Mutating a minibinder against a Limosilactobacillus DUF3168 protein

The target is a DUF3168 domain-containing protein from Limosilactobacillus, or possibly one domain of it.

Target sequence: MGPEADLIVQVKKALHQVRAPVYYDGQKHDAEYPQVIIDLSNIQNEPRSYKGIEETKLTISVDVYSKIERLDILLDISNQVRNIMQQVRCAHWRSEFDDYSVRILVDESYQGESLKRAAFLFDFITYGIAIKKGND

Starting binder sequence: MPRRRARRLSELSPEERERFERLLERLRELDEEVLASGAESFDEYADVSEEMDEIAGPGSGIPEIAREIEARQ

The predicted pose of the binder on its target:
Amino acid sequence: MGPEADLIVQVKKALHQVRAPVYYDGQKHDAEYPQVIIDLSNIQNEPRSYKGIEETKLTISVDVYSKIERLDILLDISNQVRNIMQQVRCAHWRSEFDDYSVRILVDESYQGESLKRAAFLFDFITYGIAIKKGND
Amino acid sequence: MPRRRARRLSELSPEERERFERLLERLRELDEEVLASGAESFDEYADVSEEMDEIAGPGSGIPEIAREIEARQ
């Protein structure tokens, strides 16, 4: 029971608000656009529980795809993703949003169709410290 | 709206504790699967943790009750 799964689950729950279907990377899905793909792209653990506190840096990738001619949709969904992701936290463990980056580029679908892609990386810091409900 | 606060092990009925312990074992298995490979494991993790929240309350409920159970083993 750790912050990695907690965070990814909360990301998917939060991104249900966007106006596009959201999939985990590797999940079977149709080639329909727009769509959003999420993945845990990096885990960087300070693994020794150094001084009794375990910190893990998690990078969540979020890729927004639209048809090549629909930059307006890409930008709209990307704005939703950006705003939502900065507020996402683990449900049970202390966590913090760190920073993000995004690149907008042209990509190809599995079937060879040209797409617009916003490639986000969201960095979080997670701790092995359970969340207290509200301030004491 | 979830329960108002996190619970402790002593607040669980015997039936709640048995159910929580079964769910906890499943959640631990899913944690290992998530780290190893599994896009499909995230949806089940979400379902299991949600059921455990109904028993344990939000926030620290699940992790603290799990710690208390482990401390007694």

The structures and binding effects described here are all model predictions, and experiments might tell a different story.

The first mutant is Y45→I, in the binder's second helix, where the tyrosine rests on the target's A5 and V9. It is predicted to bind more weakly than the starting design, which remains the current lead. Isoleucine keeps A5 and picks up the target's M1 but misses V9. Elsewhere, binder A39 and S49 gain contacts while V34, L35 and I62 lose theirs. A short, branched side chain probably cannot cover the same surface as the ring.

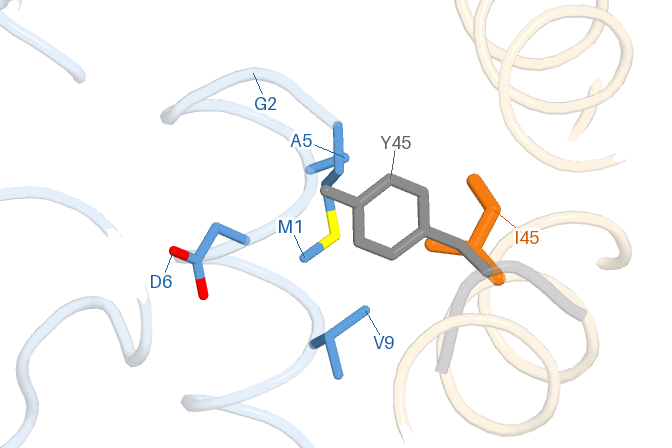
Y45→I near target M1, A5, D6 and V9, with the old side chain gray, the new one orange and target residues blue. Here and below, any dashes link polar atoms that lie close in one sampled model; the description keeps to bonds found in a majority of the models.

One position along, A46→V enlarges an alanine that sits against the target's V9. The mutation is predicted to be harmful and is dropped. Valine still touches V9, and neighboring residues add some packing, but in the binder's first helix V34 and L35 lose contact and D31 loses its hydrogen bond to target M1. The extra bulk may tip that helix away.

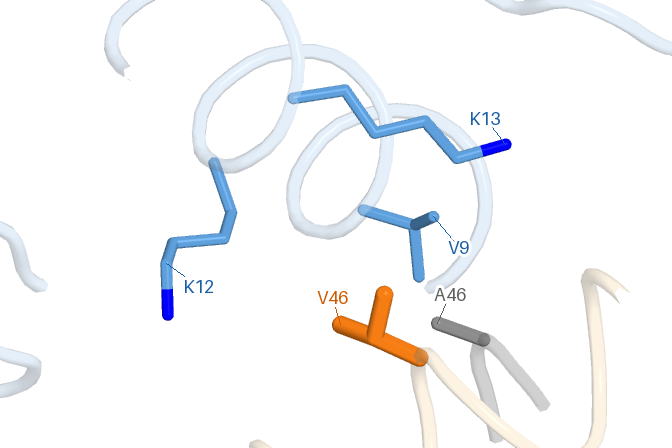
A46→V with target V9, K12 and K13.

D43→K reverses the charge of a second-helix aspartate that forms a salt bridge with the target's K12. Binding is predicted to be weaker, so the aspartate stays. The mutant cannot be placed reliably on the target. The starting design may lean on that salt bridge, but without a dependable structure this is only a guess.

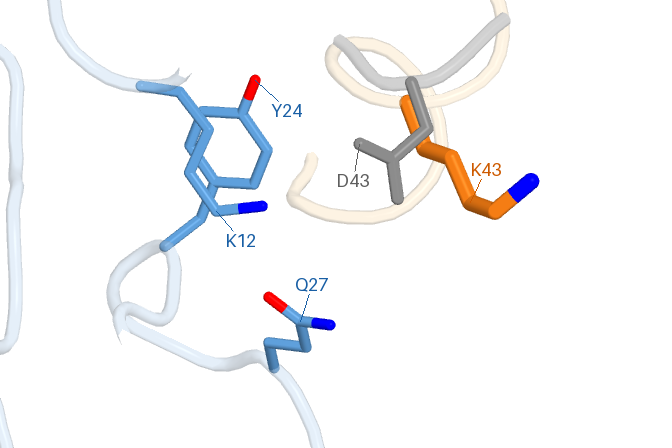
D43→K with target K12, Y24 and Q27.

The next mutant pairs R4→I with D53→N. R4, in the binder's N-terminal loop, makes a backbone hydrogen bond to the target's K133, and D53, in the second helix, hydrogen-bonds to the target's H92. Together they are predicted to be very harmful, and neither is kept. No clear binding mode emerges. Asparagine may be a poorer partner for the histidine, but its effect cannot be separated from that of losing the arginine.

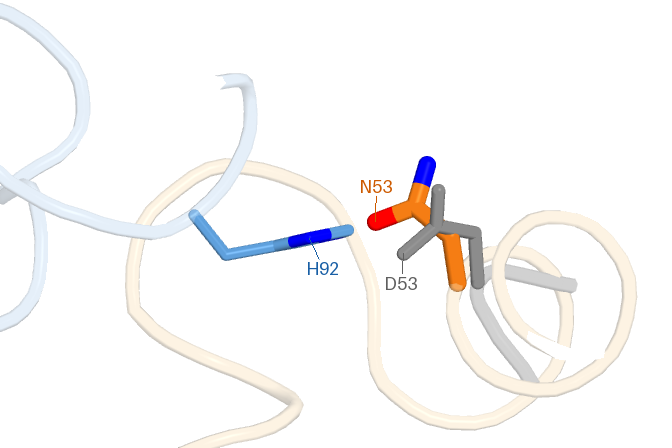
D53→N beside target H92, with the mutant laid onto the earlier design's pose.

In the first helix, L27→Y replaces a leucine that lies against the target's M1. This mutant is predicted to bind much more weakly and is set aside. Its position on the target is uncertain, though a long, rigid ring with a polar tip plausibly fits the methionine less well than a compact leucine does.

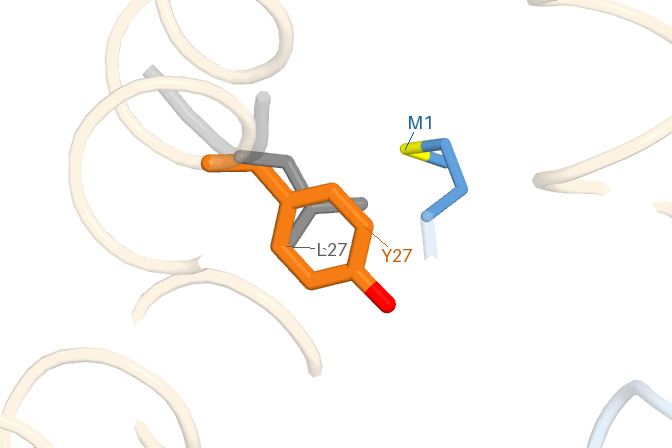
L27→Y next to target M1.

D31→W and E50→Q come together. D31, in the first helix, touches the target's M1 and hydrogen-bonds to the backbone of M1 and G2, while E50, in the second, forms a salt bridge with the target's K13. The pair is predicted to be strongly harmful, leaving the current lead unchanged. There is no trustworthy complex to inspect. Tryptophan cannot accept hydrogen bonds as a carboxylate does, and glutamine has no charge to offer the lysine, so either or both could be responsible.

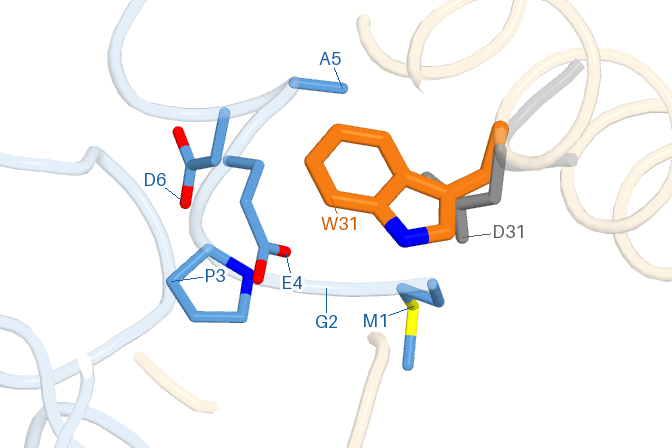
D31→W with target M1 through D6, the mutant overlaid on the earlier design's pose.

S60→E lies in the loop before the binder's third helix, where the serine hydrogen-bonds to the backbone of the target's I131, both through its own backbone and through its side chain. The mutant is predicted to bind much more tightly and becomes the current lead. Glutamate gives up those bonds and lies against target I129, and the binder shifts. Binder L24 now meets M1, V34 meets V9 and L35 meets A5. In exchange, D31 loses its bond to M1, D43 its salt bridge and A46 its packing on V9. The gain probably reflects better hydrophobic seating of the first helix as well as the new loop contact.

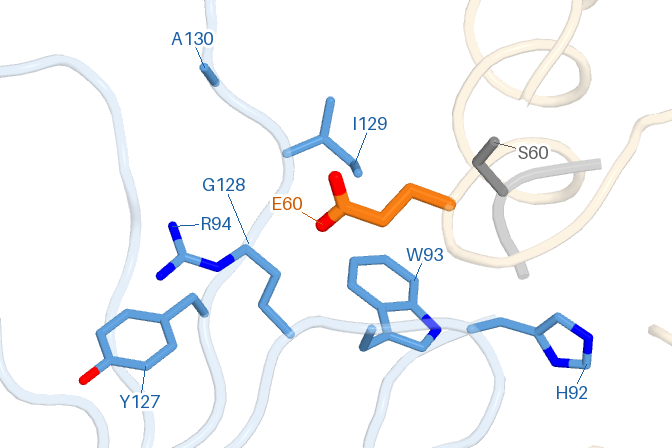
S60→E with target H92 to R94 and Y127 to A130.

On this new background, F42→H alters a second-helix phenylalanine that contacts the target's I8, V9, K12 and Y24. Much weaker binding is predicted, and phenylalanine is retained. The mutant finds no convincing placement. Histidine is smaller and more polar, likely a poor match for this largely nonpolar patch.

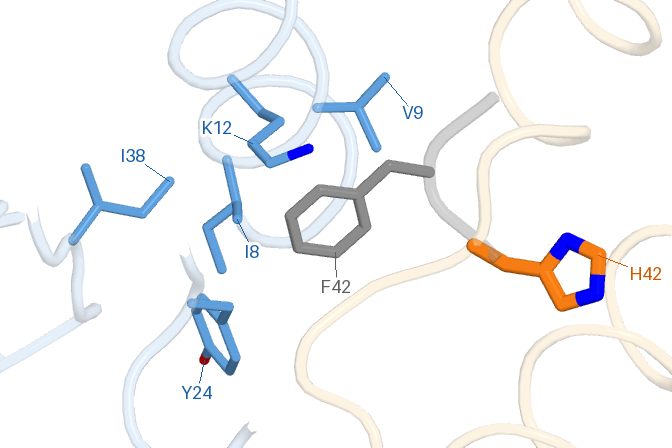
F42→H among target I8, V9, K12, Y24 and I38, with the mutant laid onto the earlier design's pose.

Y45→F removes only the hydroxyl from a tyrosine that now lies over the target's A5, D6 and V9. The mutation is predicted to be very harmful and is not carried forward. No reliable pose is found. The hydroxyl may matter near D6, but the current lead shows no hydrogen bond from it, so the contacts do not explain an effect this large.

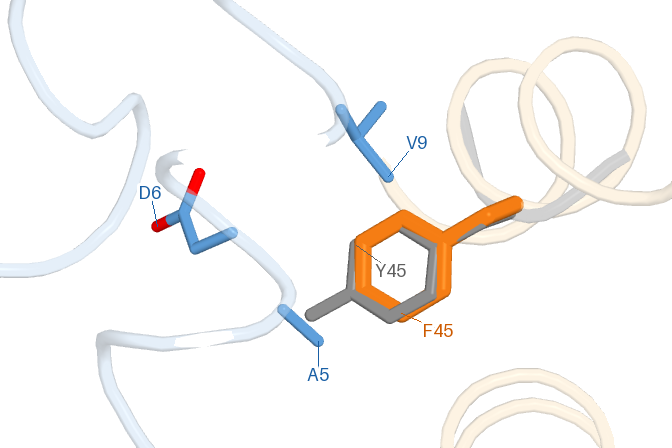
Y45→F with target A5, D6 and V9, the mutant overlaid on the earlier design's pose.

Y45→M puts a flexible, nonpolar chain in place of the same ring over target A5, D6 and V9. This mutant is predicted to bind far more weakly, so Y45 stays. Its placement is also uncertain. Taken with isoleucine and phenylalanine, the result suggests that hydrophobicity is not enough here and that the site prefers the whole tyrosine.

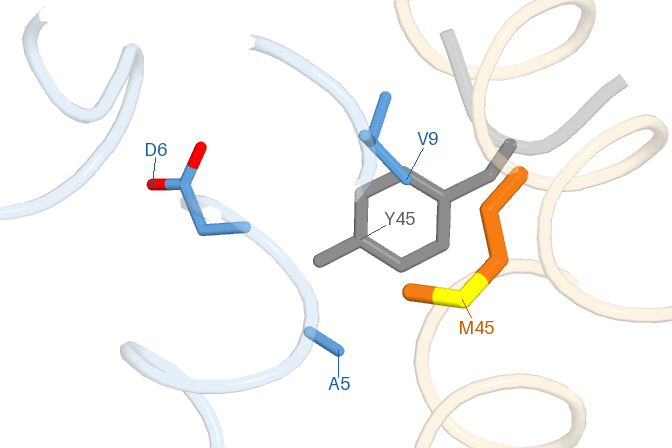
Y45→M with target A5, D6 and V9.

F42→Y adds a hydroxyl to the ring that sits among the target's I8, V9, K12 and Y24. The change is predicted to be harmful and is discarded. Tyrosine holds on to I8 and Y24 but leaves V9 and K12, and the binder moves. D31 regains its bond to target M1 and A46 its contact with V9, while the packing that L24, V34 and L35 acquired with S60→E disappears. As with histidine, a polar group on this ring seems poorly accommodated.

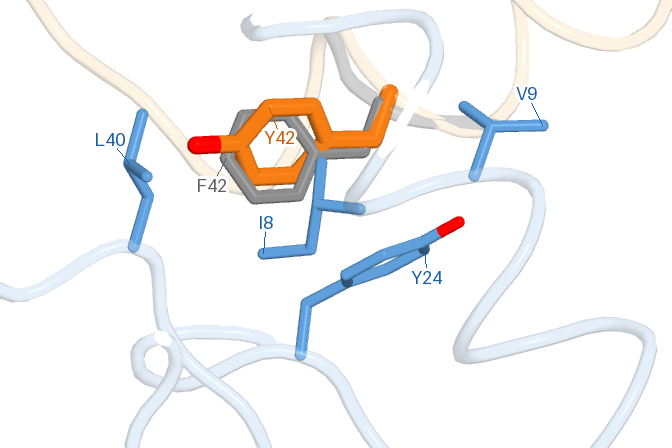
F42→Y with target I8, V9, Y24 and L40, the old binder laid onto the new pose.

The next mutant combines D31→E with S37→G. In the current lead, D31 only grazes the target's M1, G2 and A5, and S37, in the loop after the first helix, just brushes the target's Y24. The pair is predicted to be helpful, and this mutant becomes the current lead. E31 packs against M1 and A5 and hydrogen-bonds to the G2 backbone, despite sitting near the like-charged target E4. G37 still hardly meets Y24. Glutamate's longer reach is a plausible explanation, but glycine could also ease the turn, and neither mutation is tested alone.

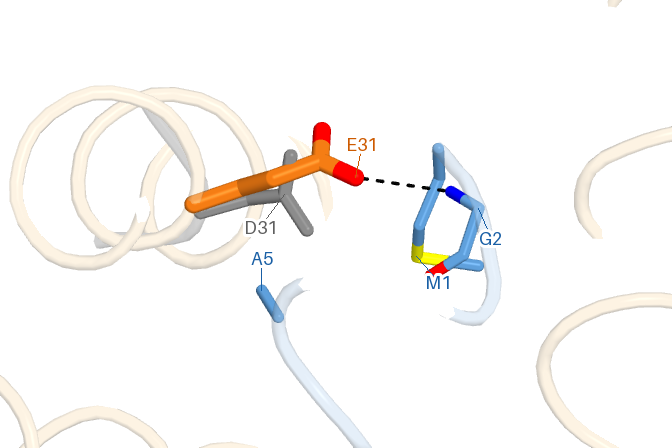
D31→E with target M1, G2 and A5.

E60→A trims the loop glutamate that rests on the target's I129. The mutant is predicted to bind more weakly, so E60 is kept. Alanine loses I129 and only skims target H92. Binder S49 gains packing and a hydrogen bond with H92, while P63 loses its contact there. Position 60 appears to need a side chain long enough to reach the isoleucine.

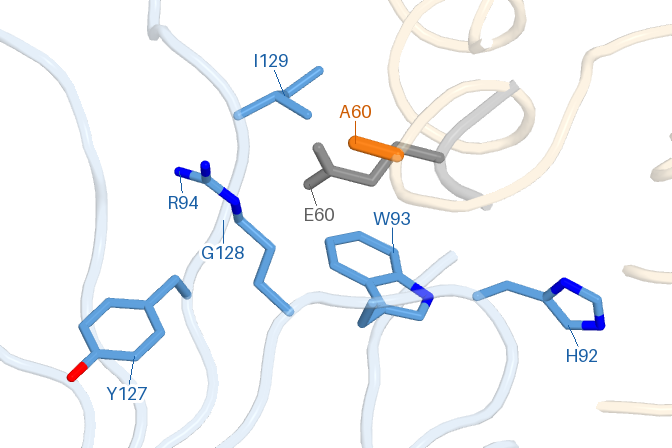
E60→A with target H92 to R94 and Y127 to I129.

D43→E lengthens the aspartate, which in the current lead again forms a salt bridge with the target's K12. The mutation is predicted to be harmless, with no real gain, and D43 remains. Glutamate makes no persistent contact with the target, which suggests that this design can do without the bridge.

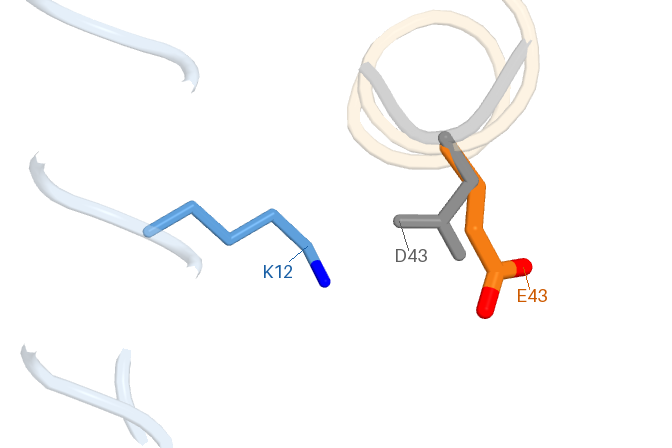
D43→E beside target K12.

D43→R puts a positive charge in place of that same partner of target K12. Binding is predicted to be about unchanged, and the current lead stands. Arginine also settles on no target residue and may simply point into solvent. Charge repulsion alone is therefore a poor explanation for the earlier D43→K result; the starting design may just have been more easily unsettled.

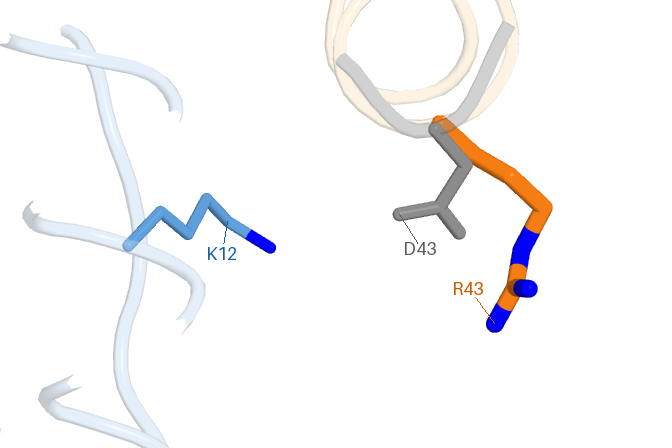
D43→R beside target K12.

V34→N is combined with A46→S. V34, in the first helix, nestles against the target's A5, I8 and V9, whereas A46 makes only glancing contact with target V9 and K13. The mutant is predicted to bind much more weakly and is not kept. N34 has no lasting contact, S46 touches V9, and the binder shifts. Binder L24 leaves M1, L35 leaves A5 and F42 trades V9 for A5, while P63 picks up M1. A polar amide facing a hydrophobic patch is a likely cause, although the serine may share the blame.

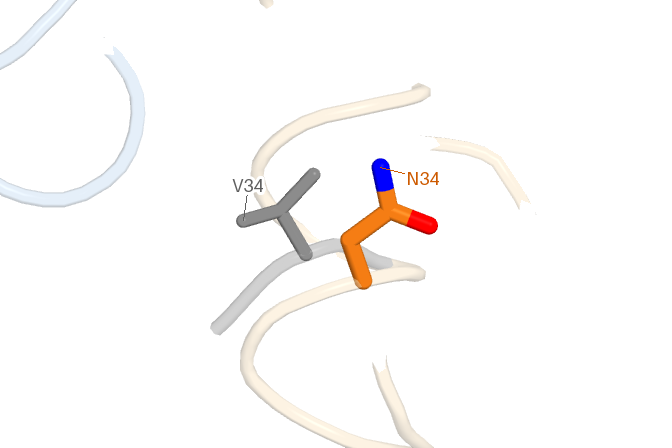
V34→N with the old binder laid onto the new pose and no target residue close enough to draw.

The best design overall carries S60→E, D31→E and S37→G. It has a confidently modelled interface and is predicted to bind much more tightly than the start.

Final binder sequence: MPRRRARRLSELSPEERERFERLLERLRELEEEVLAGGAESFDEYADVSEEMDEIAGPGEGIPEIAREIEARQ

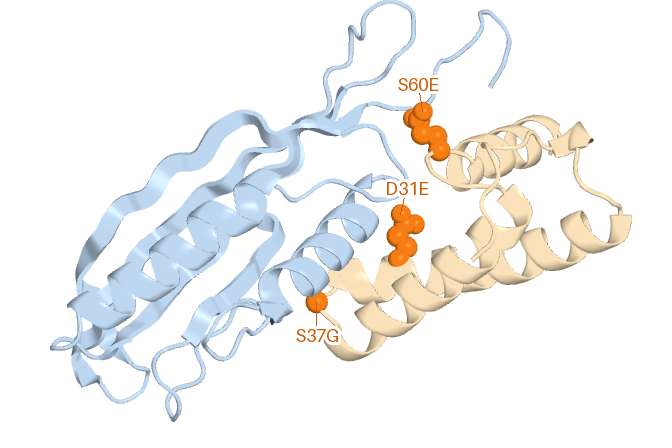
The whole final complex, with the target pale blue, the binder pale orange and the side chains that differ from the start as orange spheres.

The predictions favor a binder that covers the target's N-terminal helix with closely fitted, mostly nonpolar side chains. Binder V34 and L35 sit around target A5, F42 spans I8, V9, K12 and Y24, and Y45 lies over A5, D6 and V9. Phenylalanine is preferred at 42, tyrosine at 45 and alanine over valine at 46, and position 34 is probably best kept hydrophobic. The target's M1 is surrounded by aliphatic L24, L27 and I62, with E31 reaching the adjacent G2 backbone.

At the target's H92, W93 and I129, the predictions favor glutamate over serine or alanine at binder position 60. Binder P63, E64 and R67 join it on I129, and D53 hydrogen-bonds to H92. The salt bridge from binder D43 to target K12 looks dispensable in the final design. The changes to avoid are polar groups on the ring at 42, a bulky ring at 27, the tested replacements for Y45 and a short side chain at 60.